Researcher: The site on this 3'-5' exonuclease domain-containing protein from Brassicaceae is rich in aromatic rings and prolines, many of them in loops. How does a nanobody fit such an uneven, largely nonpolar surface?

The target is: MYRPPLYKLGGARIQTTVVYKSNNDPIDDIVQTFLSNAGNKKKIIGLRTERAQNERRKYQTALLQLCDGDHCLIVQVPEDKNLPHSLFNFLNLPDFSFVGIGINKTLANLENEIGLTCSNAVEVGSSSWDLLNKTEKKCRIVRKFVSVTKPTSAISQDWKYLFFPNQIELATANCLLCIQNWEHAHGYKLIDSRRLFVFFSFFV

The starting nanobody is: EVQLQASGGGLVQAGGSLRLSCAASRSLSSIISAGWYRQAPGKQRELVASISSSGITLYPDSVKGRFAISRDNAENTVYLQMNSLKPEDTAVYYCNTLDSRARQFWGQGTQVTVSS

The predicted pose of the binder on its target:
């Protein structure tokens, strides 16, 4: 019997599936979960990557995250870059919108590095998160939404390894932010002044 | 599917040391990481130490330099060496493991009480 990780992030409840290198069997099942989520009426999928340096000091994509607001898939990119066909097909479905912060650069990197394309991508920020904060301040805001102690070493934020539960929670939260930015921009859940005030209070 | 047995808690004076043990019912070679968490009355459970399958460790600032996590794959056991203990370290200590499917398994708590 599984006890899948469930993260409470800013009022959202996200069930996260992690696919480590050399074990991509769950990807097909989670893609089906995304396809069959009746609660995602707008067919919006948050898309994010995390990058890490390889042995040659060159940044490359280490993680790919997809989130529909109920489920999150975190894929650790394997060394051979071999990912299931179902993931490639999903990213190119015309009915779904894949939303991300800095998504054009993210997709350029994914195409160059692993040949992965996305047909229907939507940019959702140069948000105040990107303009006001580097990674440190962004991580601080996300930590306020989570109940897990912040990792205190540089290794815990090194996405090459994905060894610790708080890294998984942070990667989930980072992907969820893409959906929240889309909702803010499109009024799906109208952003009132209290929500905007809370975000600016943390930056200033 | 993984059973964890934590032991080694007790009463100790401030400045003292304790060593906690967490015995696993399955091989530690199948896990991604193991860790120790603690919970004081009225507080949230917090990370104290984690160790990866490759031996990479993680500590919060509150215990760094005083606590050391290690593991013995032959004995399927994870250890927490706690030195220079303070009254603020008083809590129930829990061990956990993270497996290759990112599932978490938790042991029963062991009480640590630091008097002064």

Modeller: Every structure and every change in binding here is predicted, not measured. Numbering runs sequentially along each chain, without an antibody scheme. At the start, the binder's CDR1 and CDR2 loops gather around target Phe163 and Phe164, while CDR3 reaches target Tyr2, Val18, Pro165 and Ile168.

Researcher: Would Tyr59Arg, in CDR2, strengthen the binder's predicted grip?

Modeller: No, modelled binding stays roughly where it was. Tyrosine and arginine both only graze target Thr152, so there seems little to gain or lose. The starting design remains the running best.

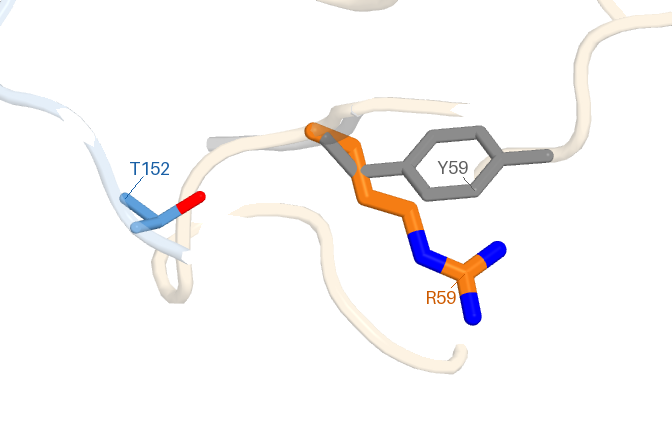
Tyr59Arg near target Thr152, with the old side chain gray, the new one orange and the target's residues blue. Only one of the repeated predictions is pictured each time, with dashes for its possible hydrogen bonds; the text goes by what most predictions agree on, which may be fewer bonds.

Researcher: Is Tyr59Arg together with Ile32Leu in CDR1 and Arg103His in CDR3 expected to enhance or reduce affinity?

Modeller: It is expected to enhance it, and all three substitutions carry forward. Where Arg103 rested against target Tyr2, His103 also hydrogen-bonds to it and to the target's Arg3 backbone, and meets target Pro5. Leu32 keeps target Tyr20 but drops Phe163, Arg59 makes a backbone hydrogen bond to target Thr152, and binder Leu98 gains target Phe164. Histidine's compact polar ring plausibly suits its surroundings, but no single substitution can be credited.

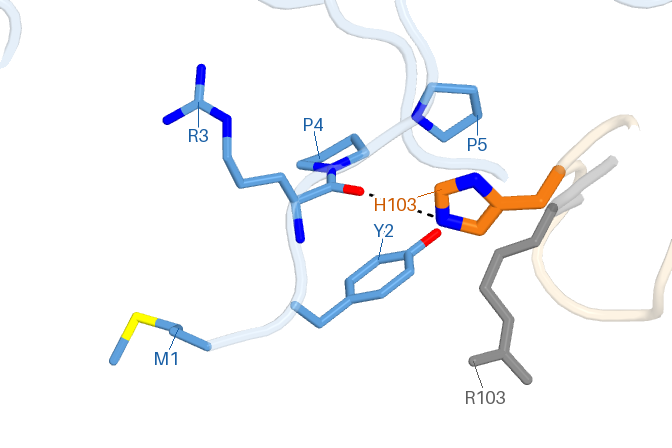
Arg103His beside the target stretch from Met1 to Pro5.

Researcher: Does the Leu58Met variant, in CDR2, hold on more tightly in the model?

Modeller: Seemingly not; its predicted grip is far looser. Leu58 lies against target Ser156 and Phe164, whereas with methionine the binder cannot be placed reliably. Branched leucine may fit here in a way that a longer, flexible chain does not, and it stays.

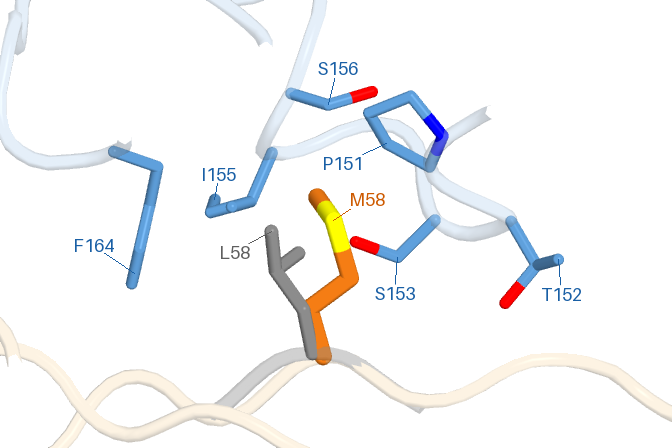
Leu58Met laid onto the earlier pose, near target Ile155, Ser156 and Phe164.

Researcher: Would the same exchange in CDR3, Leu98Met, strengthen the computed grip?

Modeller: Yes, predicted binding strengthens, and this becomes the running best. Met98 keeps leucine's contacts with target Phe164, Pro165 and Ile168 and adds Phe163, although binder Arg101 loses target Tyr2. Here a flexible nonpolar chain may mould itself better around the rings.

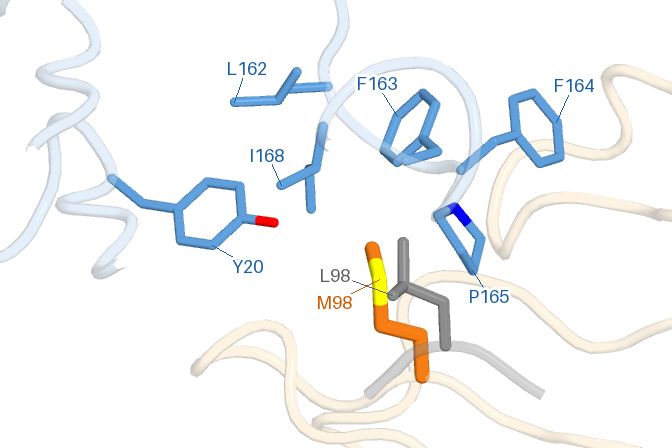
Leu98Met among target Phe163, Phe164, Pro165 and Ile168.

Researcher: Is Leu32Phe, in CDR1, expected to be affinity-enhancing or affinity-reducing?

Modeller: Expected to be reducing, so leucine stays. In this comparison both side chains touch target Tyr20 and Phe163. The ring finds no new partner, and the contacts do not explain the loss.

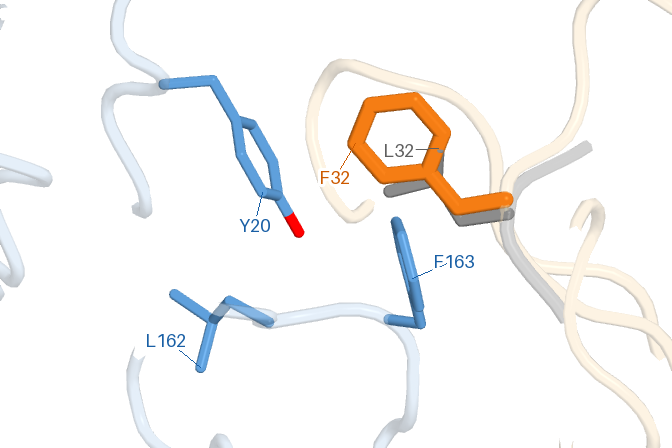
Leu32Phe beside target Tyr20, Leu162 and Phe163.

Researcher: Is the Ser54Lys variant, in CDR2, predicted to hold the target more tightly?

Modeller: Apparently not; its modelled grip stays similar, and it is not kept. Serine only brushes target Phe163, while lysine lies against both that ring and target Tyr161. However, binder Ile56 loses Tyr161, so one contact may simply replace another.

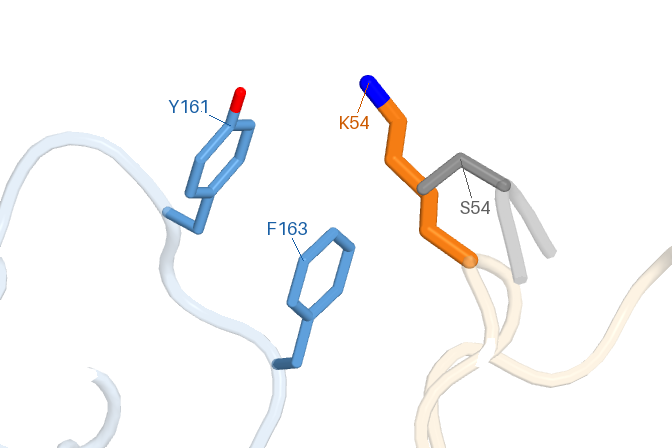
Ser54Lys beside target Tyr161 and Phe163.

Researcher: Would Ile51Tyr, Ile56Met and Leu58Lys together, all in CDR2, strengthen predicted binding?

Modeller: No, they weaken the modelled grip, and none is kept. Binder position 51 hardly reaches target Phe164 either way. Met56 retains target Phe163 and Phe164 but loses Tyr161, Lys58 still meets target Phe164, and binder Ser54 gains target Phe163. The lost aromatic contact or a charge beside a nonpolar ring could be responsible, but the effects cannot be separated.

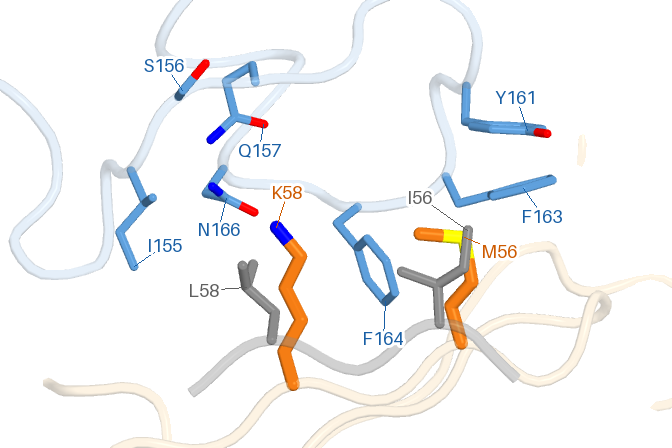
Leu58Lys and Ile56Met near target Ile155, Tyr161, Phe163 and Phe164.

Researcher: Should we expect Ala102Val, in CDR3, to raise or lower affinity?

Modeller: It is expected to raise it, giving a new running best. Alanine touches only target Val18. Valine also reaches target Pro5, Tyr7 and Ile168 and makes a backbone hydrogen bond to Tyr7, while binder Arg101 regains target Tyr2. The added methyl groups probably fill a nonpolar hollow that alanine leaves partly empty.

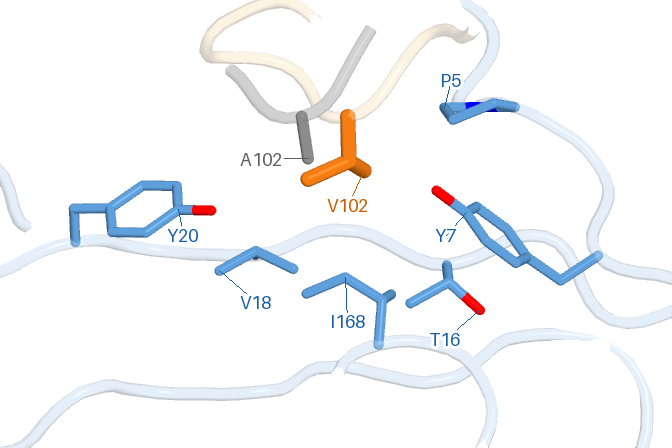
Ala102Val among target Pro5, Tyr7, Val18 and Ile168.

Researcher: Does a variant with Leu32Tyr in CDR1, plus Ser100Leu and His103Trp in CDR3, hold on more tightly in the model?

Modeller: Seemingly not; its predicted grip loosens greatly, and the running best stands. Tyr32 adds target Phe163 to Tyr20, and Leu100, like serine, only skims target Tyr20. Trp103 trades target Tyr2 and Pro5 for Arg3 and Pro4, while binder Val102 loses both its packing and its hydrogen bond with target Tyr7. Bulky tryptophan may displace the loop, though this variant does not isolate it.

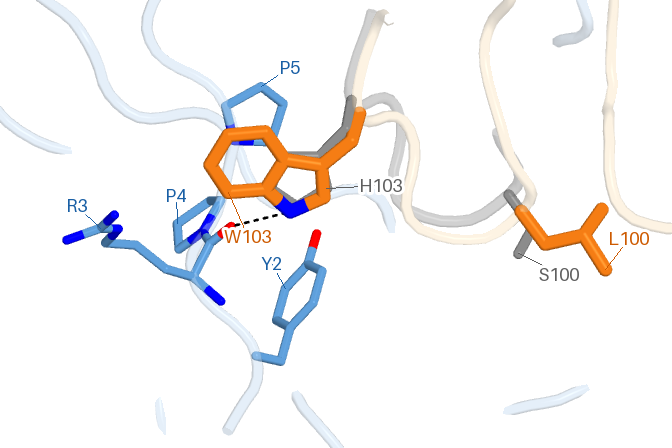
His103Trp and Ser100Leu, with target Tyr2, Arg3, Pro4 and Pro5.

Researcher: Would Leu58His, in CDR2, strengthen the modelled grip?

Modeller: No, predicted binding is far weaker, so leucine stays. Its contacts with target Ser156 and Phe164 give way to a complex too uncertain to interpret. A flat, polar ring is presumably a poor replacement for leucine's branched hydrocarbon.

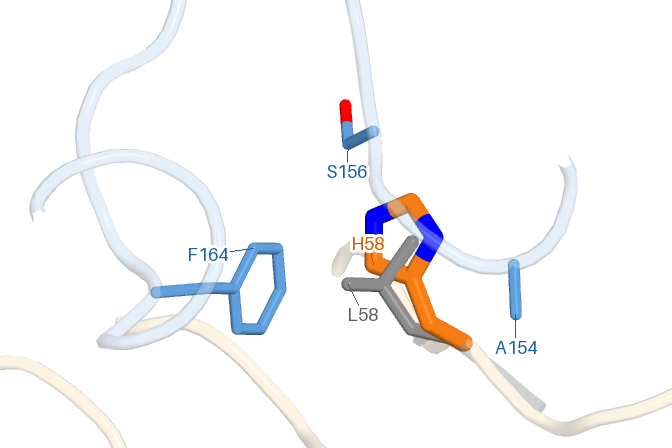
Leu58His laid onto the earlier pose, near target Ala154, Ser156 and Phe164.

Researcher: Is Ser52Gln, also in CDR2, expected to enhance or reduce affinity?

Modeller: It is expected to reduce it sharply, and is dropped. Ser52 sits against target Phe163 and Phe164, and no dependable arrangement emerges with glutamine. There may be too little room beside those rings for a longer chain.

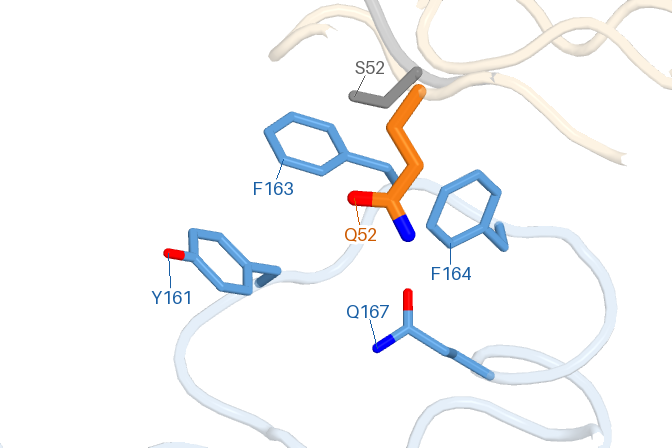
Ser52Gln laid onto the earlier pose, near target Tyr161, Phe163, Phe164 and Gln167.

Researcher: Does the Asn96Gln variant, in CDR3, have a tighter predicted hold?

Modeller: Seemingly not; its computed grip is much the same, and asparagine stays. Both amides scarcely reach target Pro165, so the extra methylene appears to change little.

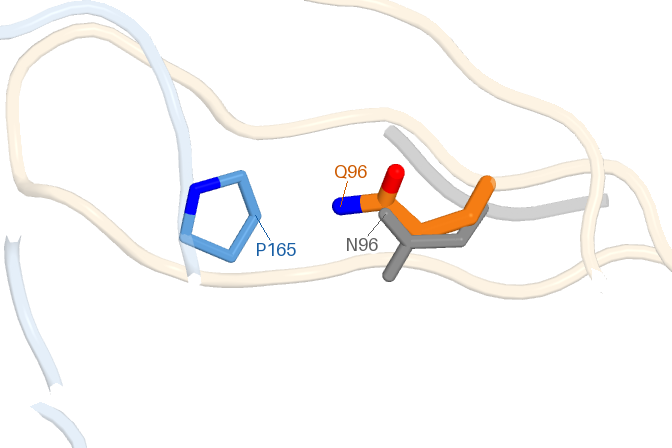
Asn96Gln near target Pro165.

Researcher: Would Ser52Ala, in CDR2, strengthen binding in the model?

Modeller: No, predicted binding stays about level, and serine is retained. Alanine keeps target Phe163 and Phe164, while contact with Phe163 is gained by binder Ser54 and lost by binder Ile56. Taken with the glutamine variant, this suggests that small size matters more here than the hydroxyl.

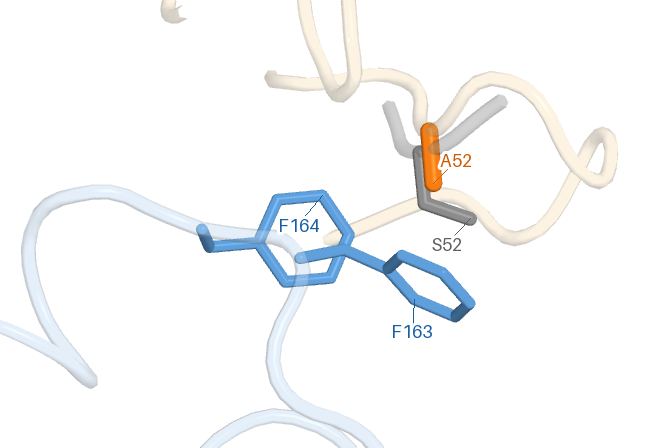
Ser52Ala beside target Phe163 and Phe164.

Researcher: Is Ser33Trp in CDR1, combined with Ser52Trp and Leu58Tyr in CDR2, expected to be affinity-enhancing or affinity-reducing?

Modeller: Expected to be strongly reducing, so none carries forward. All three original residues touch target Phe164, and Ser33 also hydrogen-bonds to the target's Phe163 backbone. The variant has no trustworthy bound structure. Crowding by the large rings is plausible, but cannot be assigned to any one of them.

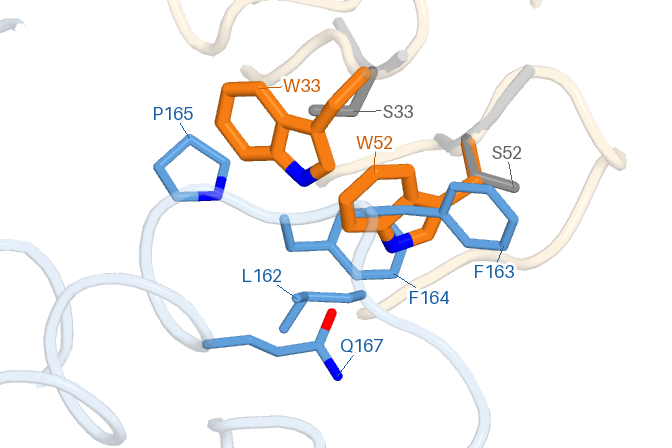
Ser52Trp and Ser33Trp laid onto the earlier pose, near target Phe163, Phe164 and Pro165.

Researcher: Is a variant with only Ser33Met predicted to hold on more tightly?

Modeller: Apparently not; its modelled grip is far looser, and serine stays. The binder again cannot be positioned with confidence. Methionine lacks the hydroxyl that can bond to the target's Phe163 backbone and needs more room beside target Phe164; either could matter.

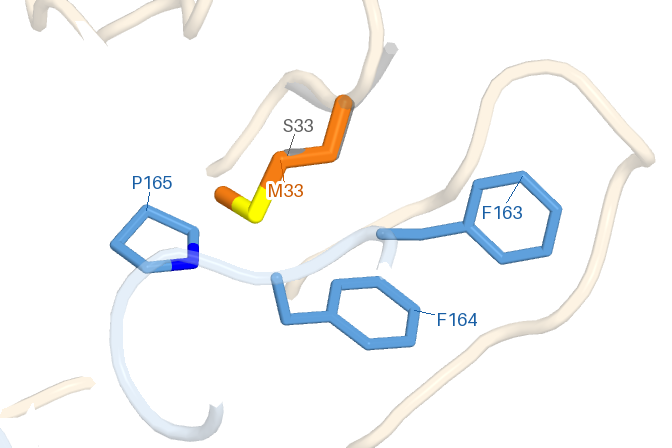
Ser33Met laid onto the earlier pose, near target Phe163, Phe164 and Pro165.

Researcher: Would Ile31Phe, in CDR1, strengthen the predicted grip?

Modeller: Yes, computed binding strengthens, and the variant becomes the running best. Neither side chain touches the target consistently. Elsewhere, binder Pro60 gains target Ile155, and binder Val102 stops packing against target Tyr7. An indirect effect on loop shape is possible, but the contacts do not explain the gain.

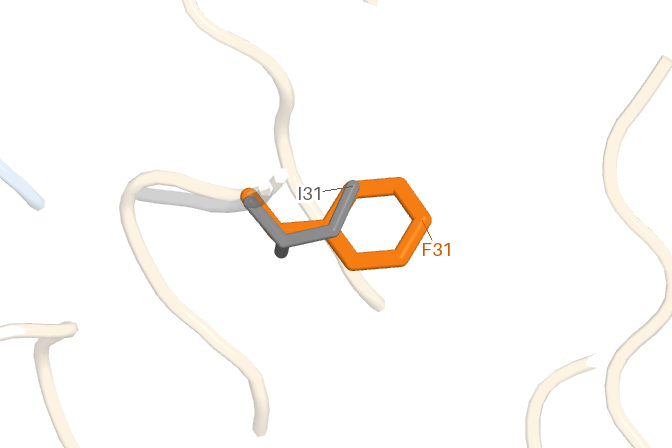
Ile31Phe, with no target residue close enough to be drawn.

Researcher: Is Ile56Thr, in CDR2, expected to raise or lower affinity?

Modeller: It is expected to lower it, so isoleucine stays. Ile56 spans target Tyr161, Phe163 and Phe164, while threonine merely brushes Phe164. Binder Val102 recovers its packing with target Tyr7, but the smaller, more polar threonine probably leaves too much aromatic surface uncovered.

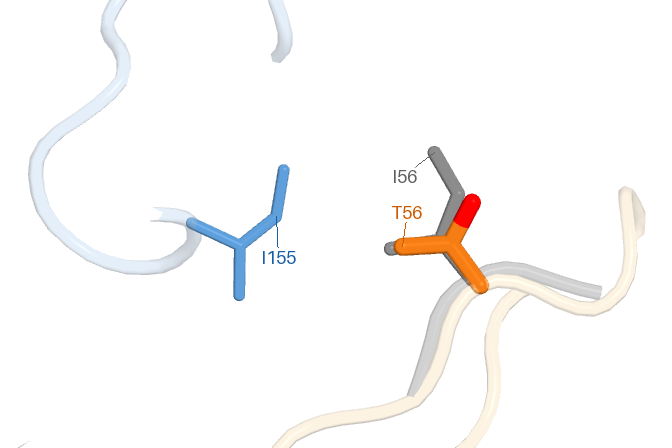
Ile56Thr with target Ile155, the old binder laid onto the new pose.

Researcher: Which design comes out best overall?

Modeller: The one carrying Ile31Phe, Ile32Leu, Tyr59Arg, Leu98Met, Ala102Val and Arg103His. It is predicted to bind far better than the start, and its interface is modelled with confidence.

Its sequence is: EVQLQASGGGLVQAGGSLRLSCAASRSLSSFLSAGWYRQAPGKQRELVASISSSGITLRPDSVKGRFAISRDNAENTVYLQMNSLKPEDTAVYYCNTMDSRVHQFWGQGTQVTVSS

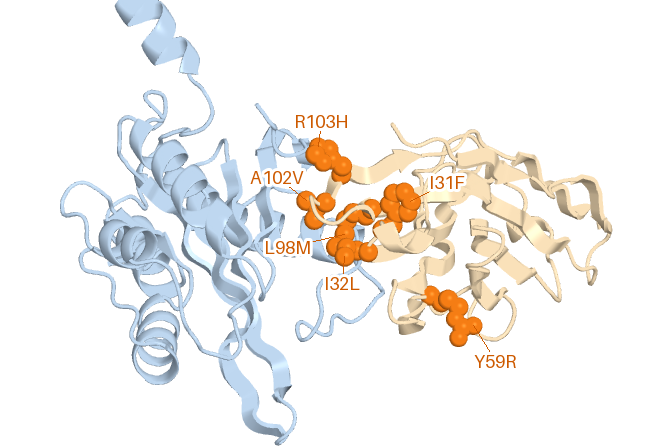
The whole final complex, with the target pale blue, the binder pale orange and side chains that differ from the start as orange spheres.

Researcher: What does this target want from a binder?

Modeller: The predictions favor a close fit around target Phe163 and Phe164. On the binder, that means a hydrogen-bonding serine at 33, serine or alanine at 52, branched nonpolar Ile56 and Leu58, and flexible Met98 reaching on to target Pro165 and Ile168. They also favor Val102 among target Pro5, Val18 and Ile168, and Phe31 for reasons that remain unclear. His103 against target Tyr2 and Pro5, and Leu32 against target Tyr20, belong to the favored design, though their gain appears only in combination.

The predictions argue against long side chains at binder positions 33 and 52, phenylalanine at 32, threonine at 56, and replacing Leu58 even with methionine. Tryptophan at 103 is suspect but not isolated. Despite the target's many rings, matching side-chain size and shape to each spot is favored over adding aromatic bulk at the interface.